# A helical minibinder against phosphoglycerate mutase, side chain by side chain

The starting design is a 68-residue minibinder that rests two helices against 2,3-bisphosphoglycerate-dependent phosphoglycerate mutase from the Terrabacteria group.

Target sequence: MIYLVRHGETDWNLFKRCNGMTETYLNQTGLLQAKLQAKNLKDINFDVCFCSSQIRARQFCEILYSSSVIFDERLVEMFCGEFEGMEETPEMMKAFWQAIQTGDRGTEHFRSFIKRNCDVCDMIEKDYKGRNVLIITHAANTRVINYYFTGKPQNYDWNKQVIQKGELITFAN

Starting binder: MEIEDLTDAEKRAILRELIKGHFNVGKAERTFDTEIAPDADEETVKDFKRGAKALKEALEELAEKLLA

The binder's first helix supplies most of the interface. Its Asp8 pairs with target Lys42, while Lys11, Arg12, Leu15, Ile19 and His22 follow the target's helical stretch from Asn40 back to Gln28. Farther along, binder Phe23 meets target Glu9, and binder Arg30 reaches target Phe15. From the second helix, Glu60 touches target Gln28, and Glu64 and Leu67 meet target Lys35.

Every structure and binding effect described here is predicted by computation, not measured. Each step makes one or more replacements in the incumbent, the best design so far, and is judged against it.

## The far end of the first helix

Step 1 makes p.Arg30His, and the design is predicted to bind far more tightly, becoming the incumbent. The arginine hydrogen-bonds to the backbone of target Leu14 and lies against Phe15 and Lys16, which puts two positive charges close together. Histidine keeps only the Phe15 contact. A compact, mostly neutral ring may suit this aromatic neighbor while avoiding repulsion from the lysine.

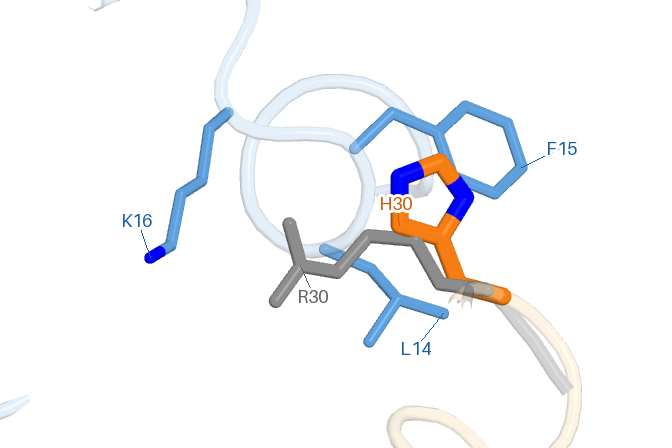
The p.Arg30His site, with the old side chain in gray, the new one in orange, and target Leu14, Phe15 and Lys16 in blue. The close-ups each come from a single predicted structure, whose polar contacts are dashed; the description keeps to bonds found in a majority of the models.

Step 2, p.Phe23Glu, is computed to be favorable and is carried forward. Where phenylalanine leans on target Glu9, glutamate touches target Thr29 and forms a salt bridge with Lys165. That pairing apparently outweighs the cost of bringing another negative charge near Glu9.

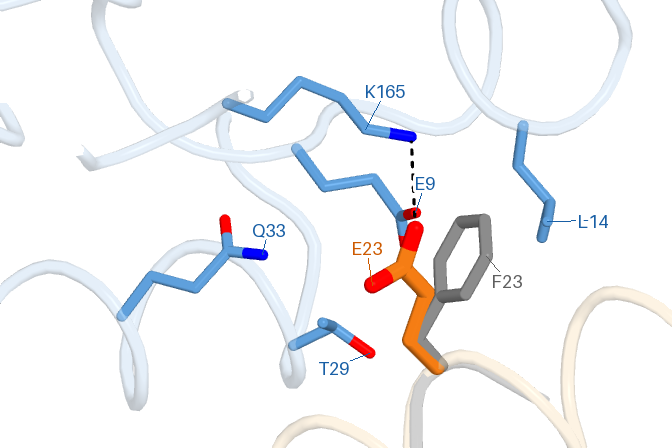
Binder p.Phe23Glu among target Glu9, Leu14, Thr29, Gln33 and Lys165.

## Along the target's helix

Step 3 tries p.Glu60Ala, with essentially no predicted effect, so the incumbent stays. Glutamate rests against target Gln28, whereas alanine only grazes Gln28 and Leu32. Binder His22 gains a hydrogen bond to Gln28, which may compensate, or the glutamate may simply contribute little.

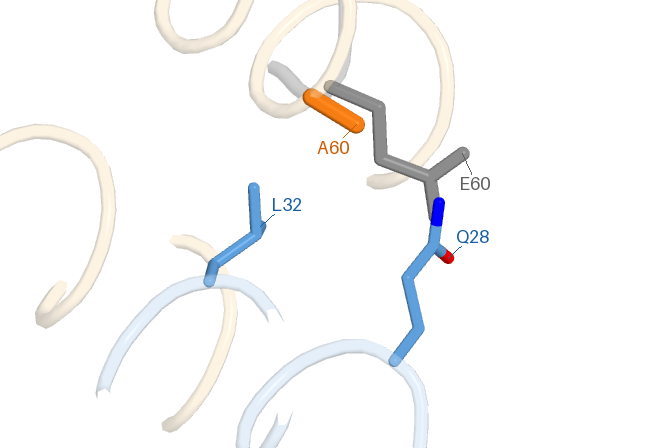
Binder p.Glu60Ala beside target Gln28 and Leu32.

In step 4, p.Leu15Lys is predicted to bind more weakly and is set aside. Lysine preserves the leucine's contact with target Leu36 and adds a salt bridge to target Glu167. However, the binder shifts: its Asp8 loses target Lys42, and its Arg12 comes away from target Leu36 and Lys39. The new pairing, even with fresh contacts elsewhere, seems not to repay those losses.

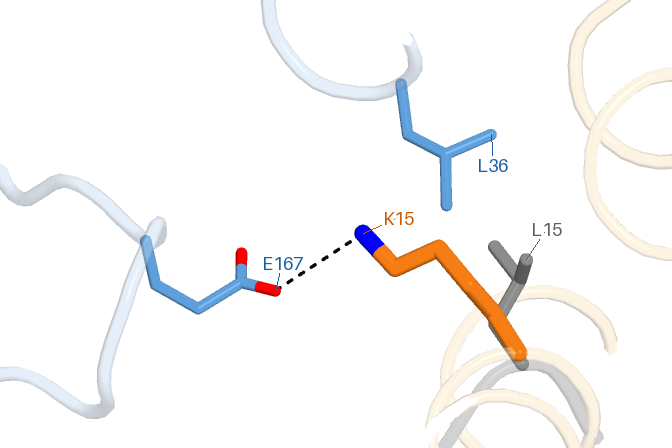
Binder p.Leu15Lys near target Leu36 and Glu167, with the old binder overlaid on the new pose.

Step 5 combines p.Leu15Phe, p.Ile19Leu and p.Leu67Ile. The predicted effect is strongly negative, and none is kept. Binder Phe15 adds target Leu32 to its Leu36 contact, binder Leu19 lets go of Leu36, and binder Ile67 reaches target Lys39 as well as Lys35. Meanwhile, binder Asp8 loses its salt bridge, and binder Arg12 no longer lies against target Lys39 and Asn40. All three replacements stay hydrophobic, which suggests a problem of shape, though no single one can be blamed.

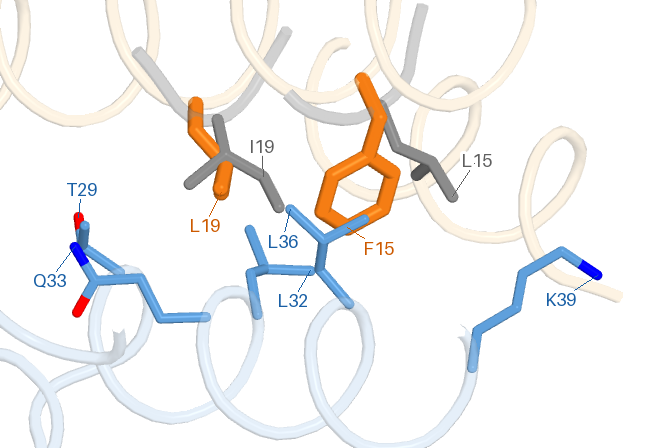
Binder p.Ile19Leu and p.Leu15Phe with target Thr29, Leu32, Gln33, Leu36 and Lys39.

Step 6 brings together p.His22Val, p.Glu23Asp and p.His30Val, and the result is far inferior by the score. In the incumbent, which stands, His22 nestles against target Gln28, Thr29 and Leu32 and hydrogen-bonds to Thr29; valine hardly reaches Thr29. The shorter binder Asp23 loses the bridge to target Lys165 but remains near the like charge of Glu9. Binder Val30 touches target Leu14 in addition to Phe15. The lost polar interactions are plausible causes, but this step cannot separate them.

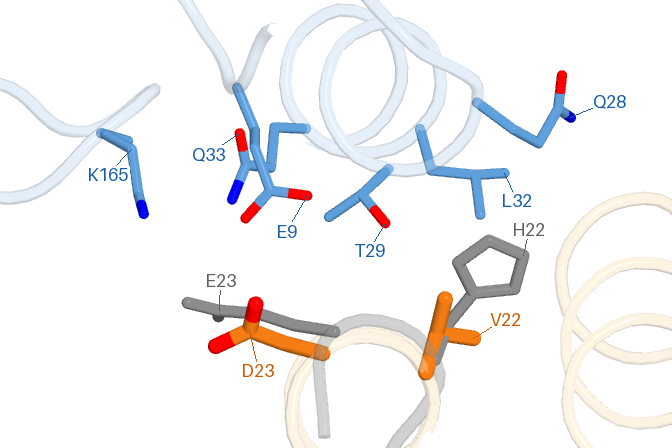
Binder p.Glu23Asp and p.His22Val with target Glu9, Gln28, Thr29, Leu32, Gln33 and Lys165.

Step 7 combines p.Arg12Ile, p.Ile19Val and p.Leu67Phe. This design is predicted to bind more tightly, and all three enter the incumbent. Binder Ile12 keeps target Lys39 but gives up the arginine's contacts with Leu36 and Asn40. Binder Val19, though smaller than isoleucine, still touches target Leu32, Gln33 and Leu36, and binder Phe67 extends from target Lys35 to Leu36. In addition, binder Asp8 gains a salt bridge to target Lys39, and binder Arg16 settles against Leu36. The rearranged packing around that leucine may help, but the credit belongs to the set.

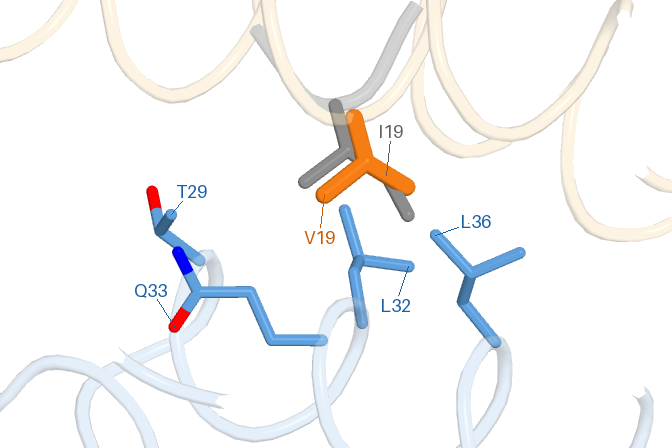
Binder p.Ile19Val facing target Thr29, Leu32, Gln33 and Leu36.

## Around target Thr29

Step 8, p.His22Gln, is computed to be highly unfavorable, so histidine stays. Glutamine still touches target Thr29 and Leu32, but lacks the hydrogen bond to Thr29 and the contact with Gln28. Binder Val19 also loses target Gln33 and Leu36, although binder Glu23 gains a hydrogen bond to Gln33. A flexible amide seems a poor substitute for the ring.

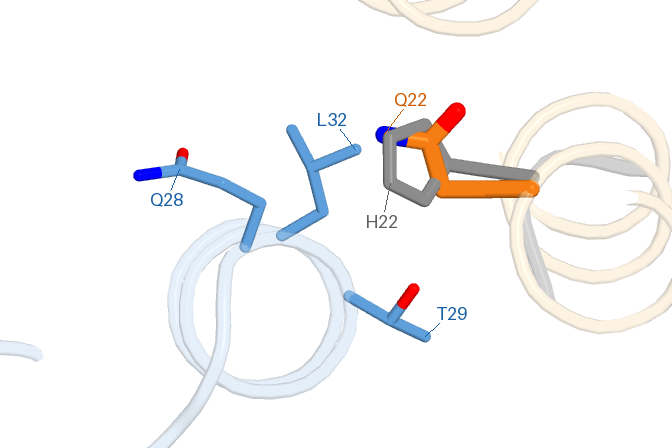
Binder p.His22Gln with target Gln28, Thr29 and Leu32.

With p.His22Asn in step 9, the design is predicted to bind much more weakly and is dropped. Asparagine retains the hydrogen bond to target Thr29 and the contact with Leu32, yet misses Gln28, and binder Val19 again loses target Leu36. The hydrogen bond alone therefore looks insufficient. Histidine probably matters because it offers that bond and a broad packing surface together.

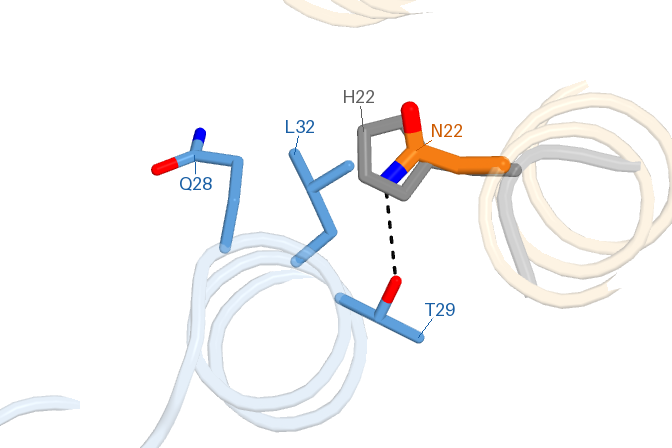
Binder p.His22Asn with target Gln28, Thr29 and Leu32.

## The two ends of the interface

Step 10 makes p.Asp8Pro, p.Gly26Asp and p.His30Arg, with a large negative predicted effect that leaves the incumbent in place. Proline cannot form the aspartate's salt bridges to target Lys39 and Lys42. Binder Asp26 puts a negative charge near target Asp11, where glycine only brushes target Leu14. Binder Arg30 keeps target Phe15 and this time pairs with Asp11. The binder also shifts, taking its Lys11, Ile12 and Leu15 off target Lys39. Lost attraction and new repulsion may both contribute.

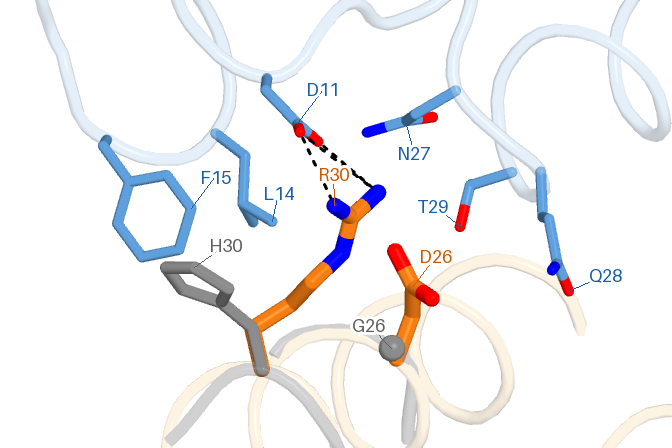
Binder p.His30Arg and p.Gly26Asp with target Asp11, Leu14, Phe15, Asn27, Gln28 and Thr29, the old binder overlaid on the new pose.

Step 11, p.Phe67Trp, is about level by the score, and phenylalanine remains. Both rings lie against target Lys35 and Leu36, so the larger one finds no additional partner.

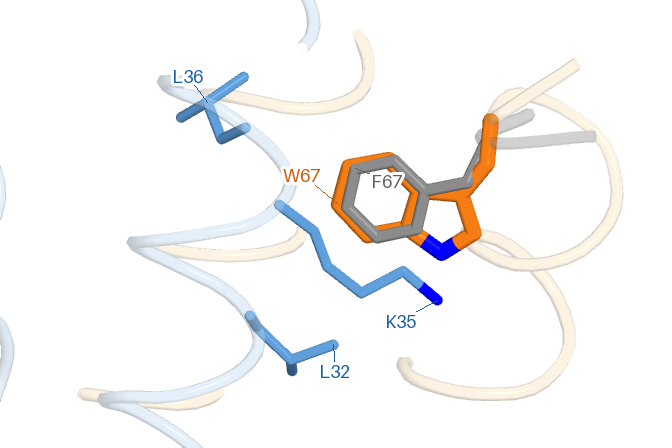
Binder p.Phe67Trp beside target Leu32, Lys35 and Leu36.

In step 12, p.Lys11Arg is computed to be neutral and is not adopted. Either side chain rests on target Lys39. Arginine avoids the close approach of like charges seen with lysine, but that brings no evident benefit.

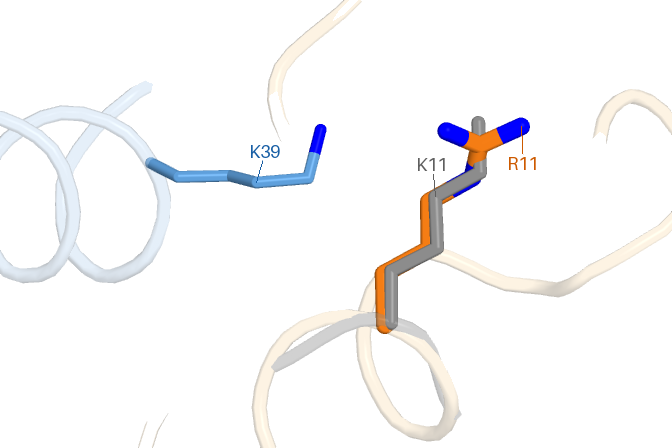
Binder p.Lys11Arg next to target Lys39.

Step 13 introduces p.Phe67Asp, which is inferior by the score and is discarded. An acid might seem suited to the nearby target lysines, but aspartate only skims Lys39 and gives up the ring's packing on Lys35 and Leu36. The salt bridges from binder Asp8 to target Lys39 and from binder Glu64 to target Lys35 also disappear. This position appears to need nonpolar bulk more than charge.

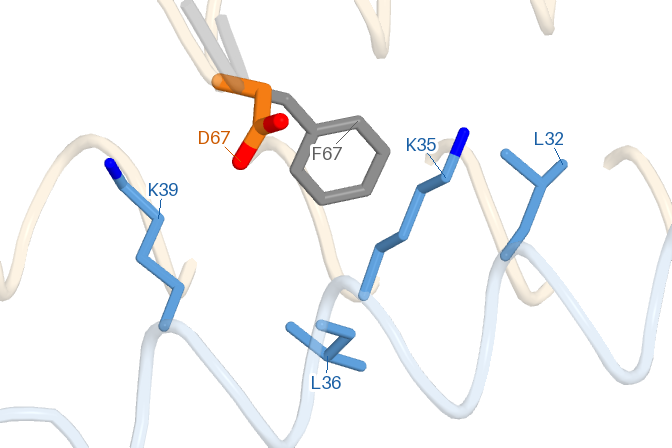
Binder p.Phe67Asp with target Leu32, Lys35, Leu36 and Lys39.

## Around target Leu32 and Lys35

Step 14, p.Glu60Pro, leaves predicted binding about the same, and the incumbent holds. Proline touches target Leu32 as well as Gln28, binder His22 gains a hydrogen bond to Gln28, and binder Phe67 reaches Leu32. These added contacts do not explain the flat result, though proline's tendency to strain a helix could offset them.

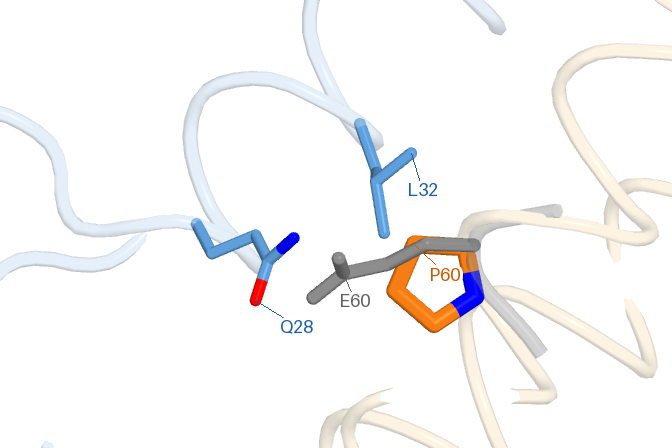
Binder p.Glu60Pro beside target Gln28 and Leu32.

For p.Val19Ala in step 15, the predicted effect is negative, so valine is retained. Valine spans target Leu32, Gln33 and Leu36, whereas alanine reaches only Leu32. A methyl group is probably too small to cover this patch, even with binder Phe67 now touching Leu32.

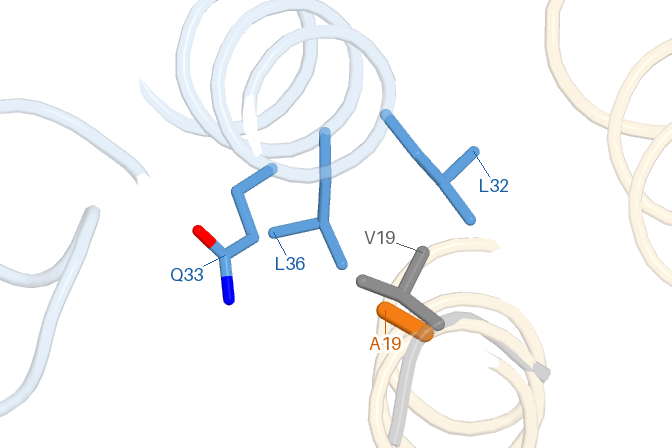
Binder p.Val19Ala facing target Leu32, Gln33 and Leu36.

Step 16 makes p.Glu64Leu, and the design is predicted to bind far more weakly, so glutamate stays. Leucine trades the salt bridge with target Lys35 for packing against Leu36 and Lys39. Contacts appear elsewhere, but binder Asp8 loses its bridges to target Lys39 and Lys42, and binder Lys11 leaves Lys39. The glutamate's charge pairing may help keep the whole binder aligned.

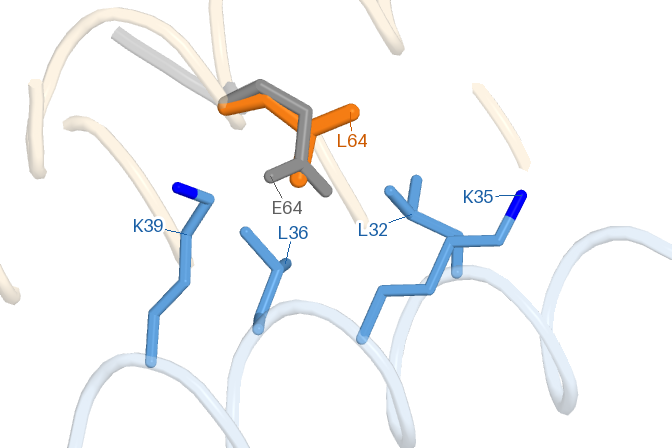
Binder p.Glu64Leu with target Leu32, Lys35, Leu36 and Lys39, the old binder overlaid on the new pose.

Step 17, p.Glu60Ser, makes no appreciable difference by the score and is not kept. Serine contacts target Leu32 in place of Gln28. With alanine and proline also tolerated, binder position 60 seems to depend little on its side chain.

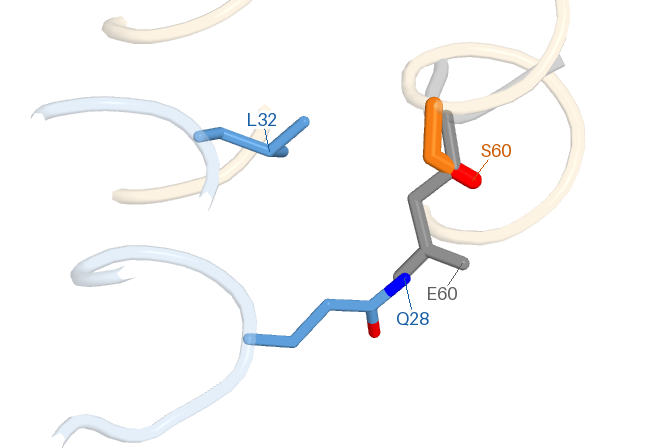
Binder p.Glu60Ser beside target Gln28 and Leu32.

## The interface as a whole

The best design is the incumbent from step 7, carrying p.Arg12Ile, p.Ile19Val, p.Phe23Glu, p.Arg30His and p.Leu67Phe. It is predicted to bind far more tightly than the start, and its interface is modelled with confidence.

Final binder: MEIEDLTDAEKIAILRELVKGHENVGKAEHTFDTEIAPDADEETVKDFKRGAKALKEALEELAEKLFA

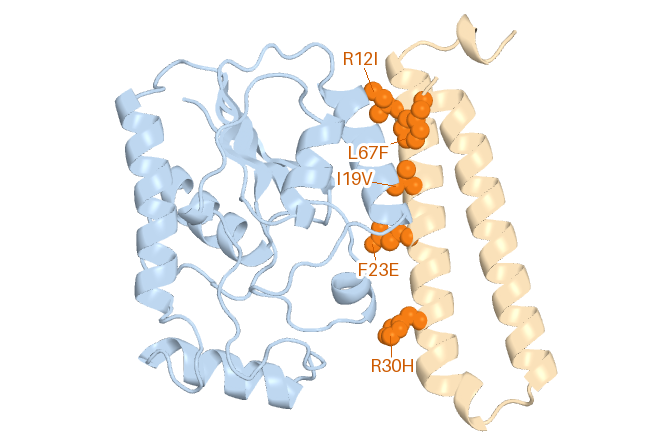
The final complex, with the target in pale blue, the binder in pale orange, and side chains that differ from the start as orange spheres.

At the center, the predictions favor histidine at binder position 22, packed against target Gln28, Thr29 and Leu32 and hydrogen-bonded to Thr29. Alongside it they favor fitted nonpolar side chains on the binder: leucine at 15, a branched residue such as valine at 19, and phenylalanine or tryptophan at 67.

Around this core, they favor acids that reach the target's lysines: binder Asp8 for Lys39 and Lys42, binder Glu23 for Lys165, and binder Glu64 for Lys35. At binder position 30, histidine is preferred to arginine beside target Phe15. Binder position 60 is permissive, and 11 accepts lysine or arginine.

The predictions argue against amides at binder position 22, alanine at 19, lysine at 15, aspartate at 67 and leucine at 64. A new contact deserves particular caution when it comes at the expense of the salt bridges to the target's lysines.